The target was a putative transposase, a YhgA-like domain-containing protein from Pedobacter, possibly represented here by just one domain: MSNSPVQACQYDKIIKENMNGAMPDILSGVLGIQAAKAEDLAERIQHTKERIPDQLKKITDDSGETFVLHIEWQLKNDAEMIDRMLEYRAMLRRKYRINIRQYVFFMGQMASTMVDSIEERDLKFSYRLIVLYKIDYKLFLASEKPEQKILAVLGNFNFEAPEVVLRKIIEGIKAKAEGGLAEQRYLNQLRVLVQLRNLETQFNHVMEPASTVFKEERDPYYIKGFKKGAEKERIKASSEFTERLILGTGYTNEVIAVLAGVTIAFVKAKRQAVVKKNRMKK

The starting design was an 87-residue, three-helix minibinder: GLEDLKKEFREFARQKLAESRRLRKSGIEELKKTDDKEEMNKIFQKYKMALAVLIALVKAIGAEKTAELIREDARAVEDEYEKRMRQ

Predicted starting complex, target first:
Amino acid sequence: MSNSPVQACQYDKIIKENMNGAMPDILSGVLGIQAAKAEDLAERIQHTKERIPDQLKKITDDSGETFVLHIEWQLKNDAEMIDRMLEYRAMLRRKYRINIRQYVFFMGQMASTMVDSIEERDLKFSYRLIVLYKIDYKLFLASEKPEQKILAVLGNFNFEAPEVVLRKIIEGIKAKAEGGLAEQRYLNQLRVLVQLRNLETQFNHVMEPASTVFKEERDPYYIKGFKKGAEKERIKASSEFTERLILGTGYTNEVIAVLAGVTIAFVKAKRQAVVKKNRMKK
Amino acid sequence: GLEDLKKEFREFARQKLAESRRLRKSGIEELKKTDDKEEMNKIFQKYKMALAVLIALVKAIGAEKTAELIREDARAVEDEYEKRMRQ
């Protein structure tokens, strides 16, 4: 007695038709589901999508525990990220049969809106979402490795002026890069990453050859960087404030420069202008 | 003299704090006027930069308490932005 493929299809058809006809009773009586509406969906689930993970590593830690490290890097919010990570989890578990640790590193400037967990009646799943702009940039800057210091540009500046932060990053890279070629590579990488924060203008300002006054020494650098990025109306107000300090105080040019947010050279020039004006008064 | 200048520093810091309060209010209001998340981000980045400038100015005159108050205003704008982005 042989079952031909035609007979097997007929059995499947008969069973399927009988179950469809009994579905209301099955939902309520067997499954305990009180359905207000039931709609048929496609009977075939799409084939497994081919996906290439951004980073996949087998890690053995100091205690000898082995796990798969799965990392995805995201520039933009993706509403489907949670589903993609779940699909990866199923495929990775099936393939490797060991513990899997999943992370998404969000590098975008916009606030992250991605969901990082599912809790459903019969499923609990999560991955770890690392939002770079929430991480204090000083954490990255403290690394001894220039390639990690570069990530500081994607961190939380804590409302510091961007040019001040960029200068610190560039100085850190220069201090730790092994040779001029490596330094140039790291600075080129930084130039790419500043675009993710729309800081290319500020980066170019910091990277320009210093004025002949490298004694930006009366820098707090943030004051000079701030002035370069400031609106012209702020510069005008600073000029007027500088003159008031010159006329009303005995402060040195260095102190006035700090207070007014201008360079020492600017204060010197303004002081000379005030002296000439007072001489011509009589 | 020095007392006149100290009065001007206090007035400068007061003026910058008042500007910070106006920026906080207008930033929150602008964030509420749009549902476009790209526009929300542009608004926030604008106010974040403006508030960072005020912080730098008052720090330059040694008004660290005022700088922290302005930083609180910046955090309030950031909180509203993040709230709106999650909606």

The site was mostly loops, including target residues Gln109 to Thr113, Asn156 to Ala161, and Tyr251, with Tyr133, Lys134 and Pro162 on helices. At the start, binder Lys48, Ala52, Ile55 and Ala74 surrounded target Phe159, while binder Asn41, Gln45, Tyr81 and Met85 met the Gln109 loop. All structures and binding changes here were predicted by computation, not observed in experiments.

## Round 1: positions 48 and 59

The pair p.Lys48Arg/p.Lys59Glu was predicted to be harmful. In helix 2, Lys48 had rested on target Phe159, while Lys59 had no lasting contact. Arginine's broader tip may have fitted poorly, but the variant could not be placed reliably and neither change was tested alone.

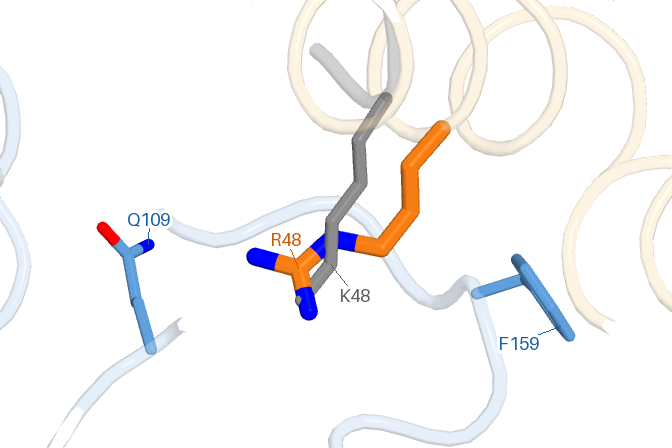
The p.Lys48Arg change near target Gln109 and Phe159, with the old side chain gray, the new one orange and target residues blue. Dashes in these pictures mark polar contacts in a single prediction; the text goes by what most predictions agree on, which may be fewer bonds.

## Round 2: positions 54 and 82

The calculation disfavored p.Leu54Pro/p.Glu82Lys. Leu54 had made no regular contact, and Glu82 had only grazed target Ala111, Tyr133 and Lys134. No dependable binding mode emerged. Proline could have disrupted helix 2, and a lysine could have repelled target Lys134.

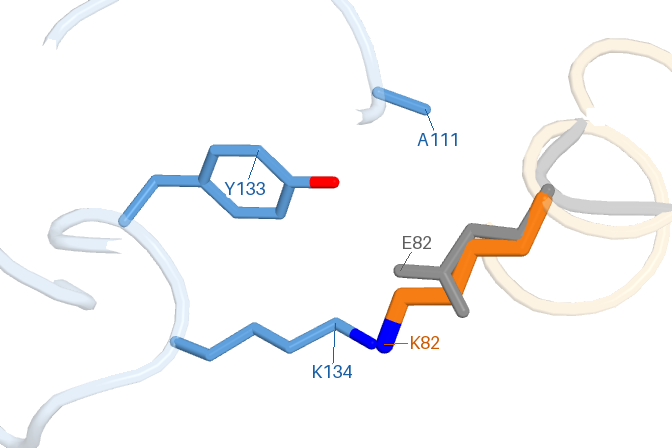
The p.Glu82Lys change, overlaid on the earlier pose, near target Ala111, Tyr133 and Lys134.

## Round 3: positions 9 and 52

Predicted affinity rose with p.Phe9Tyr/p.Ala52Ile, which became the current lead. Position 9, in helix 1, lost its packing against target Tyr251. The larger Ile52 kept target Phe159 and reached Ala161, plausibly filling spare room. As the binder shifted, its Leu57 met target Leu259, its Arg71 met Phe159, and its Glu82 formed a salt bridge with Lys134.

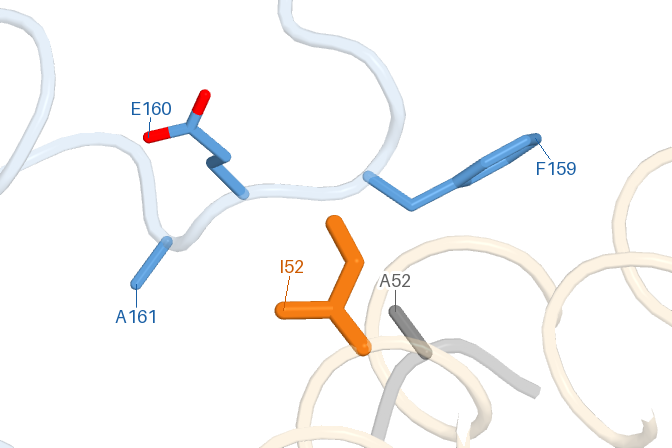
The p.Ala52Ile change beside target Phe159, Glu160 and Ala161.

## Round 4: position 82

With p.Glu82Pro, predicted affinity fell steeply, and the binder's placement became uncertain. Proline could not reproduce the salt bridge to target Lys134 and, lacking a backbone NH, probably also disturbed helix 3.

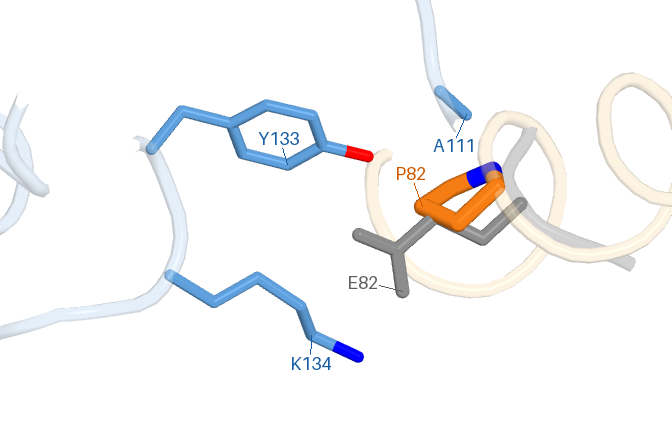
The p.Glu82Pro change, overlaid on the earlier pose, near target Ala111, Tyr133 and Lys134.

## Round 5: positions 41 and 75

The pair p.Asn41Asp/p.Arg75Tyr was superior by the score and was kept. Position 41 lay against target Met110 both before and after. In helix 3, Arg75 had only brushed target Phe159, whereas Tyr75 packed against it and hydrogen-bonded to Asn156 and Asn158. A ring bearing a hydroxyl seemed well matched to this mixed surface, although the change was not isolated.

The binder also moved: its Arg71 gained target Asn158 and its Glu78 gained Phe159, while its Gln45 and Met49 left Gln109 and Pro162, respectively.

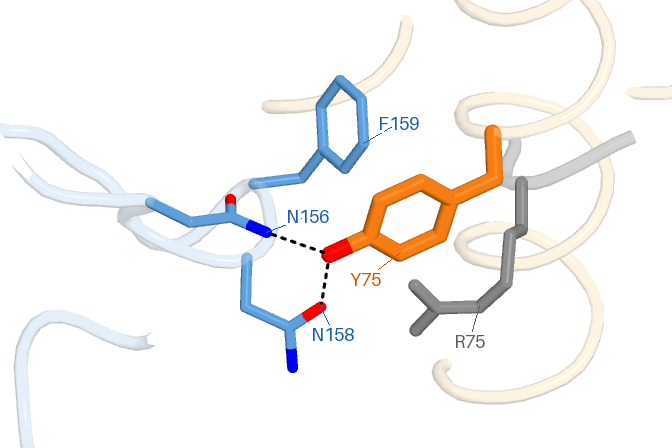
The p.Arg75Tyr change beside target Asn156, Asn158 and Phe159.

## Round 6: positions 41, 53 and 57

The calculation favored p.Asp41Phe/p.Val53Ala/p.Leu57Phe, and all three helix 2 changes were carried forward. Phe41 covered target Gln109 as well as Met110, perhaps burying more surface than aspartate had. Position 53 had no persistent partner in either form, and position 57 went from none to a faint touch on target Leu259. In the adjusted pose, binder Arg71 lost its packing on target Asn158, and binder Arg86 neared the similarly charged Lys134. Credit could not be divided among the three changes.

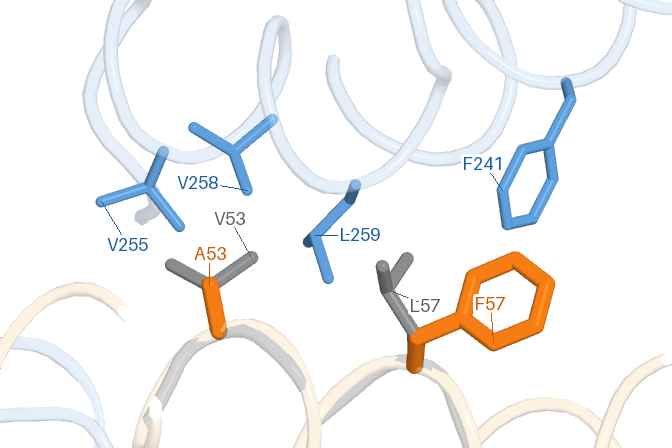
The p.Leu57Phe/p.Val53Ala changes near target Phe241, Val255, Val258 and Leu259, with the old binder overlaid on the new pose.

## Round 7: positions 11 and 81

The pair p.Glu11Ile/p.Tyr81His was predicted to be very harmful. Position 11 stayed out of regular contact. In helix 3, Tyr81 had packed against target Ala111 and hydrogen-bonded to its backbone, but the shorter histidine scarcely reached it, and the pose moved. That lost anchor was the likelier cause.

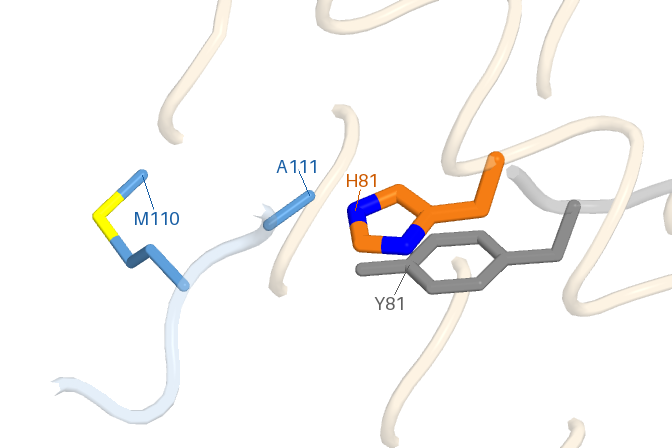
The p.Tyr81His change beside target Met110 and Ala111.

## Round 8: position 51

Predicted affinity rose with p.Leu51Tyr, giving a new current lead. Leu51, in helix 2, had no consistent target partner, and Tyr51 only skimmed Phe159. The benefit may have been indirect, since the binder resettled with its Tyr9 and Ile61 against target Phe241.

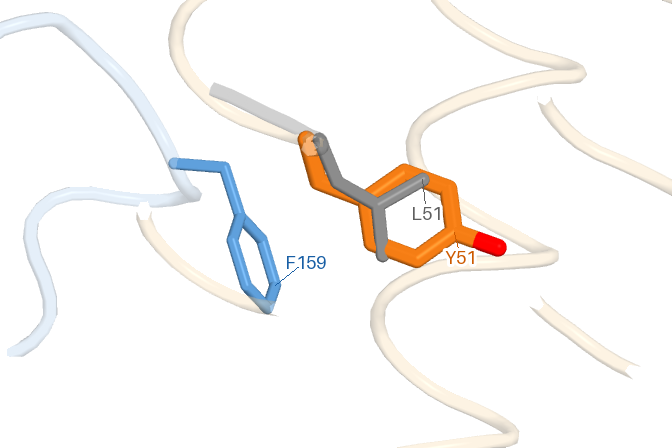
The p.Leu51Tyr change near target Phe159, with the old binder overlaid on the new pose.

## Round 9: position 53

The reversion p.Ala53Val was predicted to be harmless but no real gain, so alanine stayed. By now Ala53 packed against target Tyr251 and made a backbone hydrogen bond to it. Valine instead grazed Leu259, and the shifted binder's Tyr9 left target Phe241. The contacts did not explain why these losses cost so little.

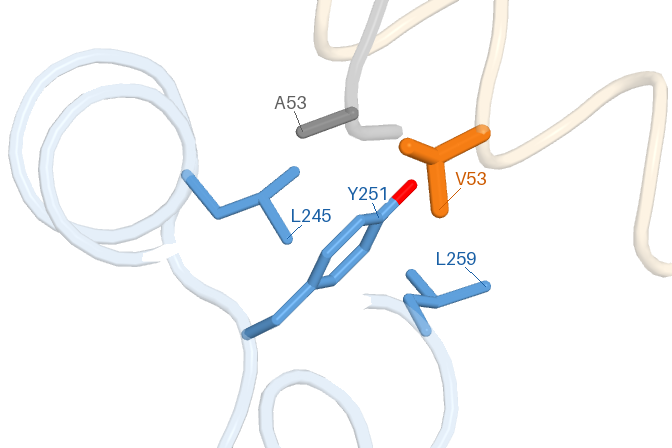
The p.Ala53Val change near target Leu245, Tyr251 and Leu259.

## Round 10: position 60

Predicted affinity held about level with p.Ala60Gln, which was not adopted. Ala60, in helix 2, had packed against target Phe241, whereas the longer, polar glutamine lightly touched Val258 and Leu259. Binder Ile61 also lost target Phe241, but binder Met49 gained Phe226, possibly compensating.

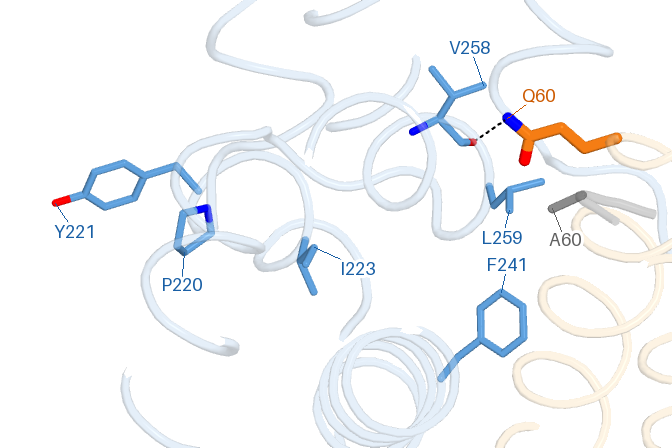
The p.Ala60Gln change near target residues including Phe241, Val258 and Leu259.

## Round 11: positions 53 and 74

The calculation strongly disfavored p.Ala53Gly/p.Ala74Gln. Ala53 had lain against target Tyr251 and Ala74 against Phe159, but the variant had no credible pose. Glycine may have loosened helix 2, or glutamine may have crowded the Phe159 ring.

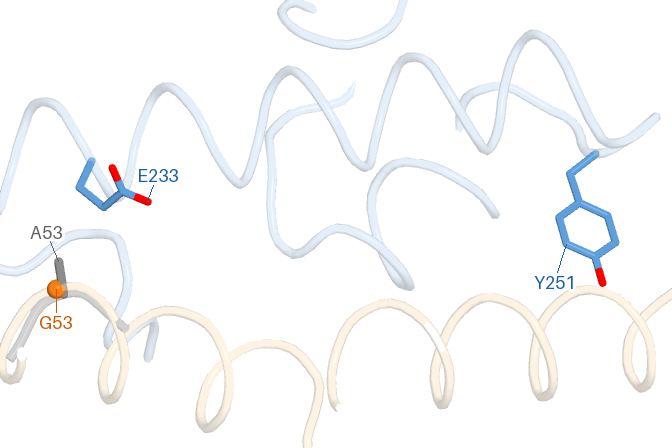
The p.Ala53Gly change near target Glu233 and Tyr251.

## Round 12: position 81

The change p.Tyr81Phe was inferior by the score. Without the hydroxyl, both the hydrogen bond and the packing at target Ala111 disappeared, and the displaced binder's Ile61 left target Phe241. Together with the histidine variant, this suggested that the position needed both tyrosine's reach and its polar tip.

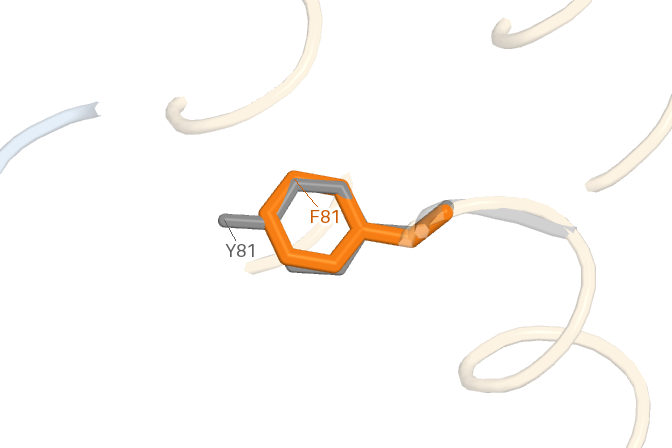
The p.Tyr81Phe change, with the old binder overlaid on the new pose and no target residue near enough to draw.

## Round 13: positions 2 and 85

The pair p.Leu2Asn/p.Met85Phe was predicted to be helpful and became the current lead. Position 2 had no stable contact either way. Near the end of helix 3, Phe85 met the same target residues as methionine had: Met110, Ala111 and Thr113. Its rigid ring may have fitted more snugly, but the contacts alone did not explain the gain, especially as binder Tyr9 and Phe57 lost target Phe241 and Leu259, respectively.

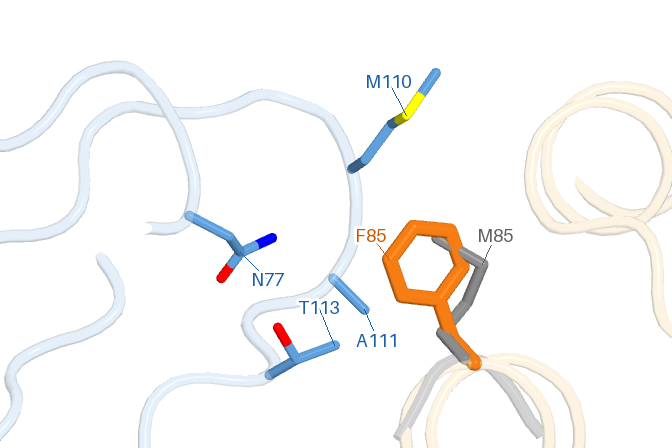
The p.Met85Phe change near target Asn77, Met110, Ala111 and Thr113, with the old binder overlaid on the new pose.

## Round 14: positions 41 and 86

Predicted affinity fell sharply with p.Phe41Met/p.Arg86Leu. Met41 kept target Met110 but lost Gln109. Leu86 packed against target Thr113, yet could not replace arginine's hydrogen bond to the Ser112 backbone. Either loss, or both, could have been responsible.

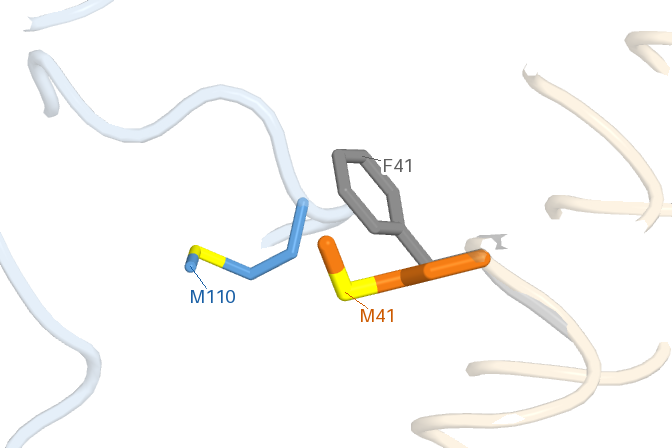
The p.Phe41Met change beside target Met110, with the old binder overlaid on the new pose.

## The resulting design

The best design came from round 13: GNEDLKKEYREFARQKLAESRRLRKSGIEELKKTDDKEEMFKIFQKYKMAYIALIAFVKAIGAEKTAELIREDAYAVEDEYEKRFRQ

It carried p.Leu2Asn/p.Phe9Tyr/p.Asn41Phe/p.Leu51Tyr/p.Ala52Ile/p.Val53Ala/p.Leu57Phe/p.Arg75Tyr/p.Met85Phe. Its predicted affinity was far above that of the starting design, and its interface was modelled with confidence.

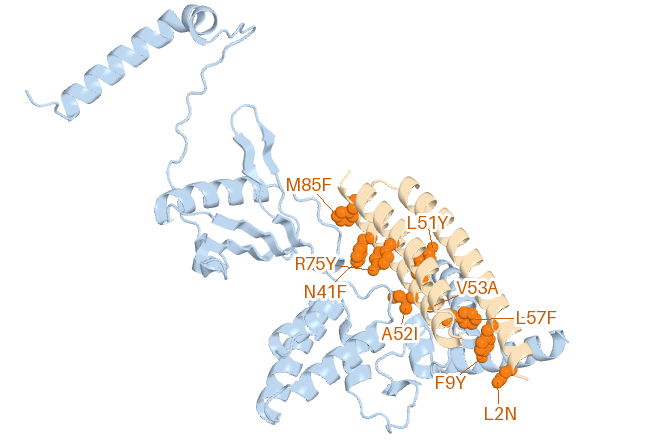
The final complex, with the target pale blue, the binder pale orange and side chains that differ from the start as orange spheres.

## What the target wanted

The predictions favored enclosing target Phe159 in nonpolar surface, supplied by binder Phe44, Lys48's hydrocarbon stretch, Ile52, Ile55, the small Ala74 and Tyr75. Polar groups secured the rim, with binder Tyr75 bonding to target Asn156 and Asn158, and Arg71 to the Asn158 backbone.

Along the target's Gln109 to Thr113 loop, they favored aromatic rings at binder positions 41 and 85, with Tyr81 and Arg86 donating hydrogen bonds to the target backbone. An acidic side chain at 82 complemented target Tyr133 and Lys134. Binder Ala56 rested on target Tyr251, while contacts toward Phe241 and Leu259 appeared more dispensable.

The clearest things to avoid, by these predictions, were removing the hydroxyl at 81 and putting proline at 82. Paired changes also argued, less firmly, against other helix breakers, positive charge at 82, bulk at 74 and losing the arginine at 86.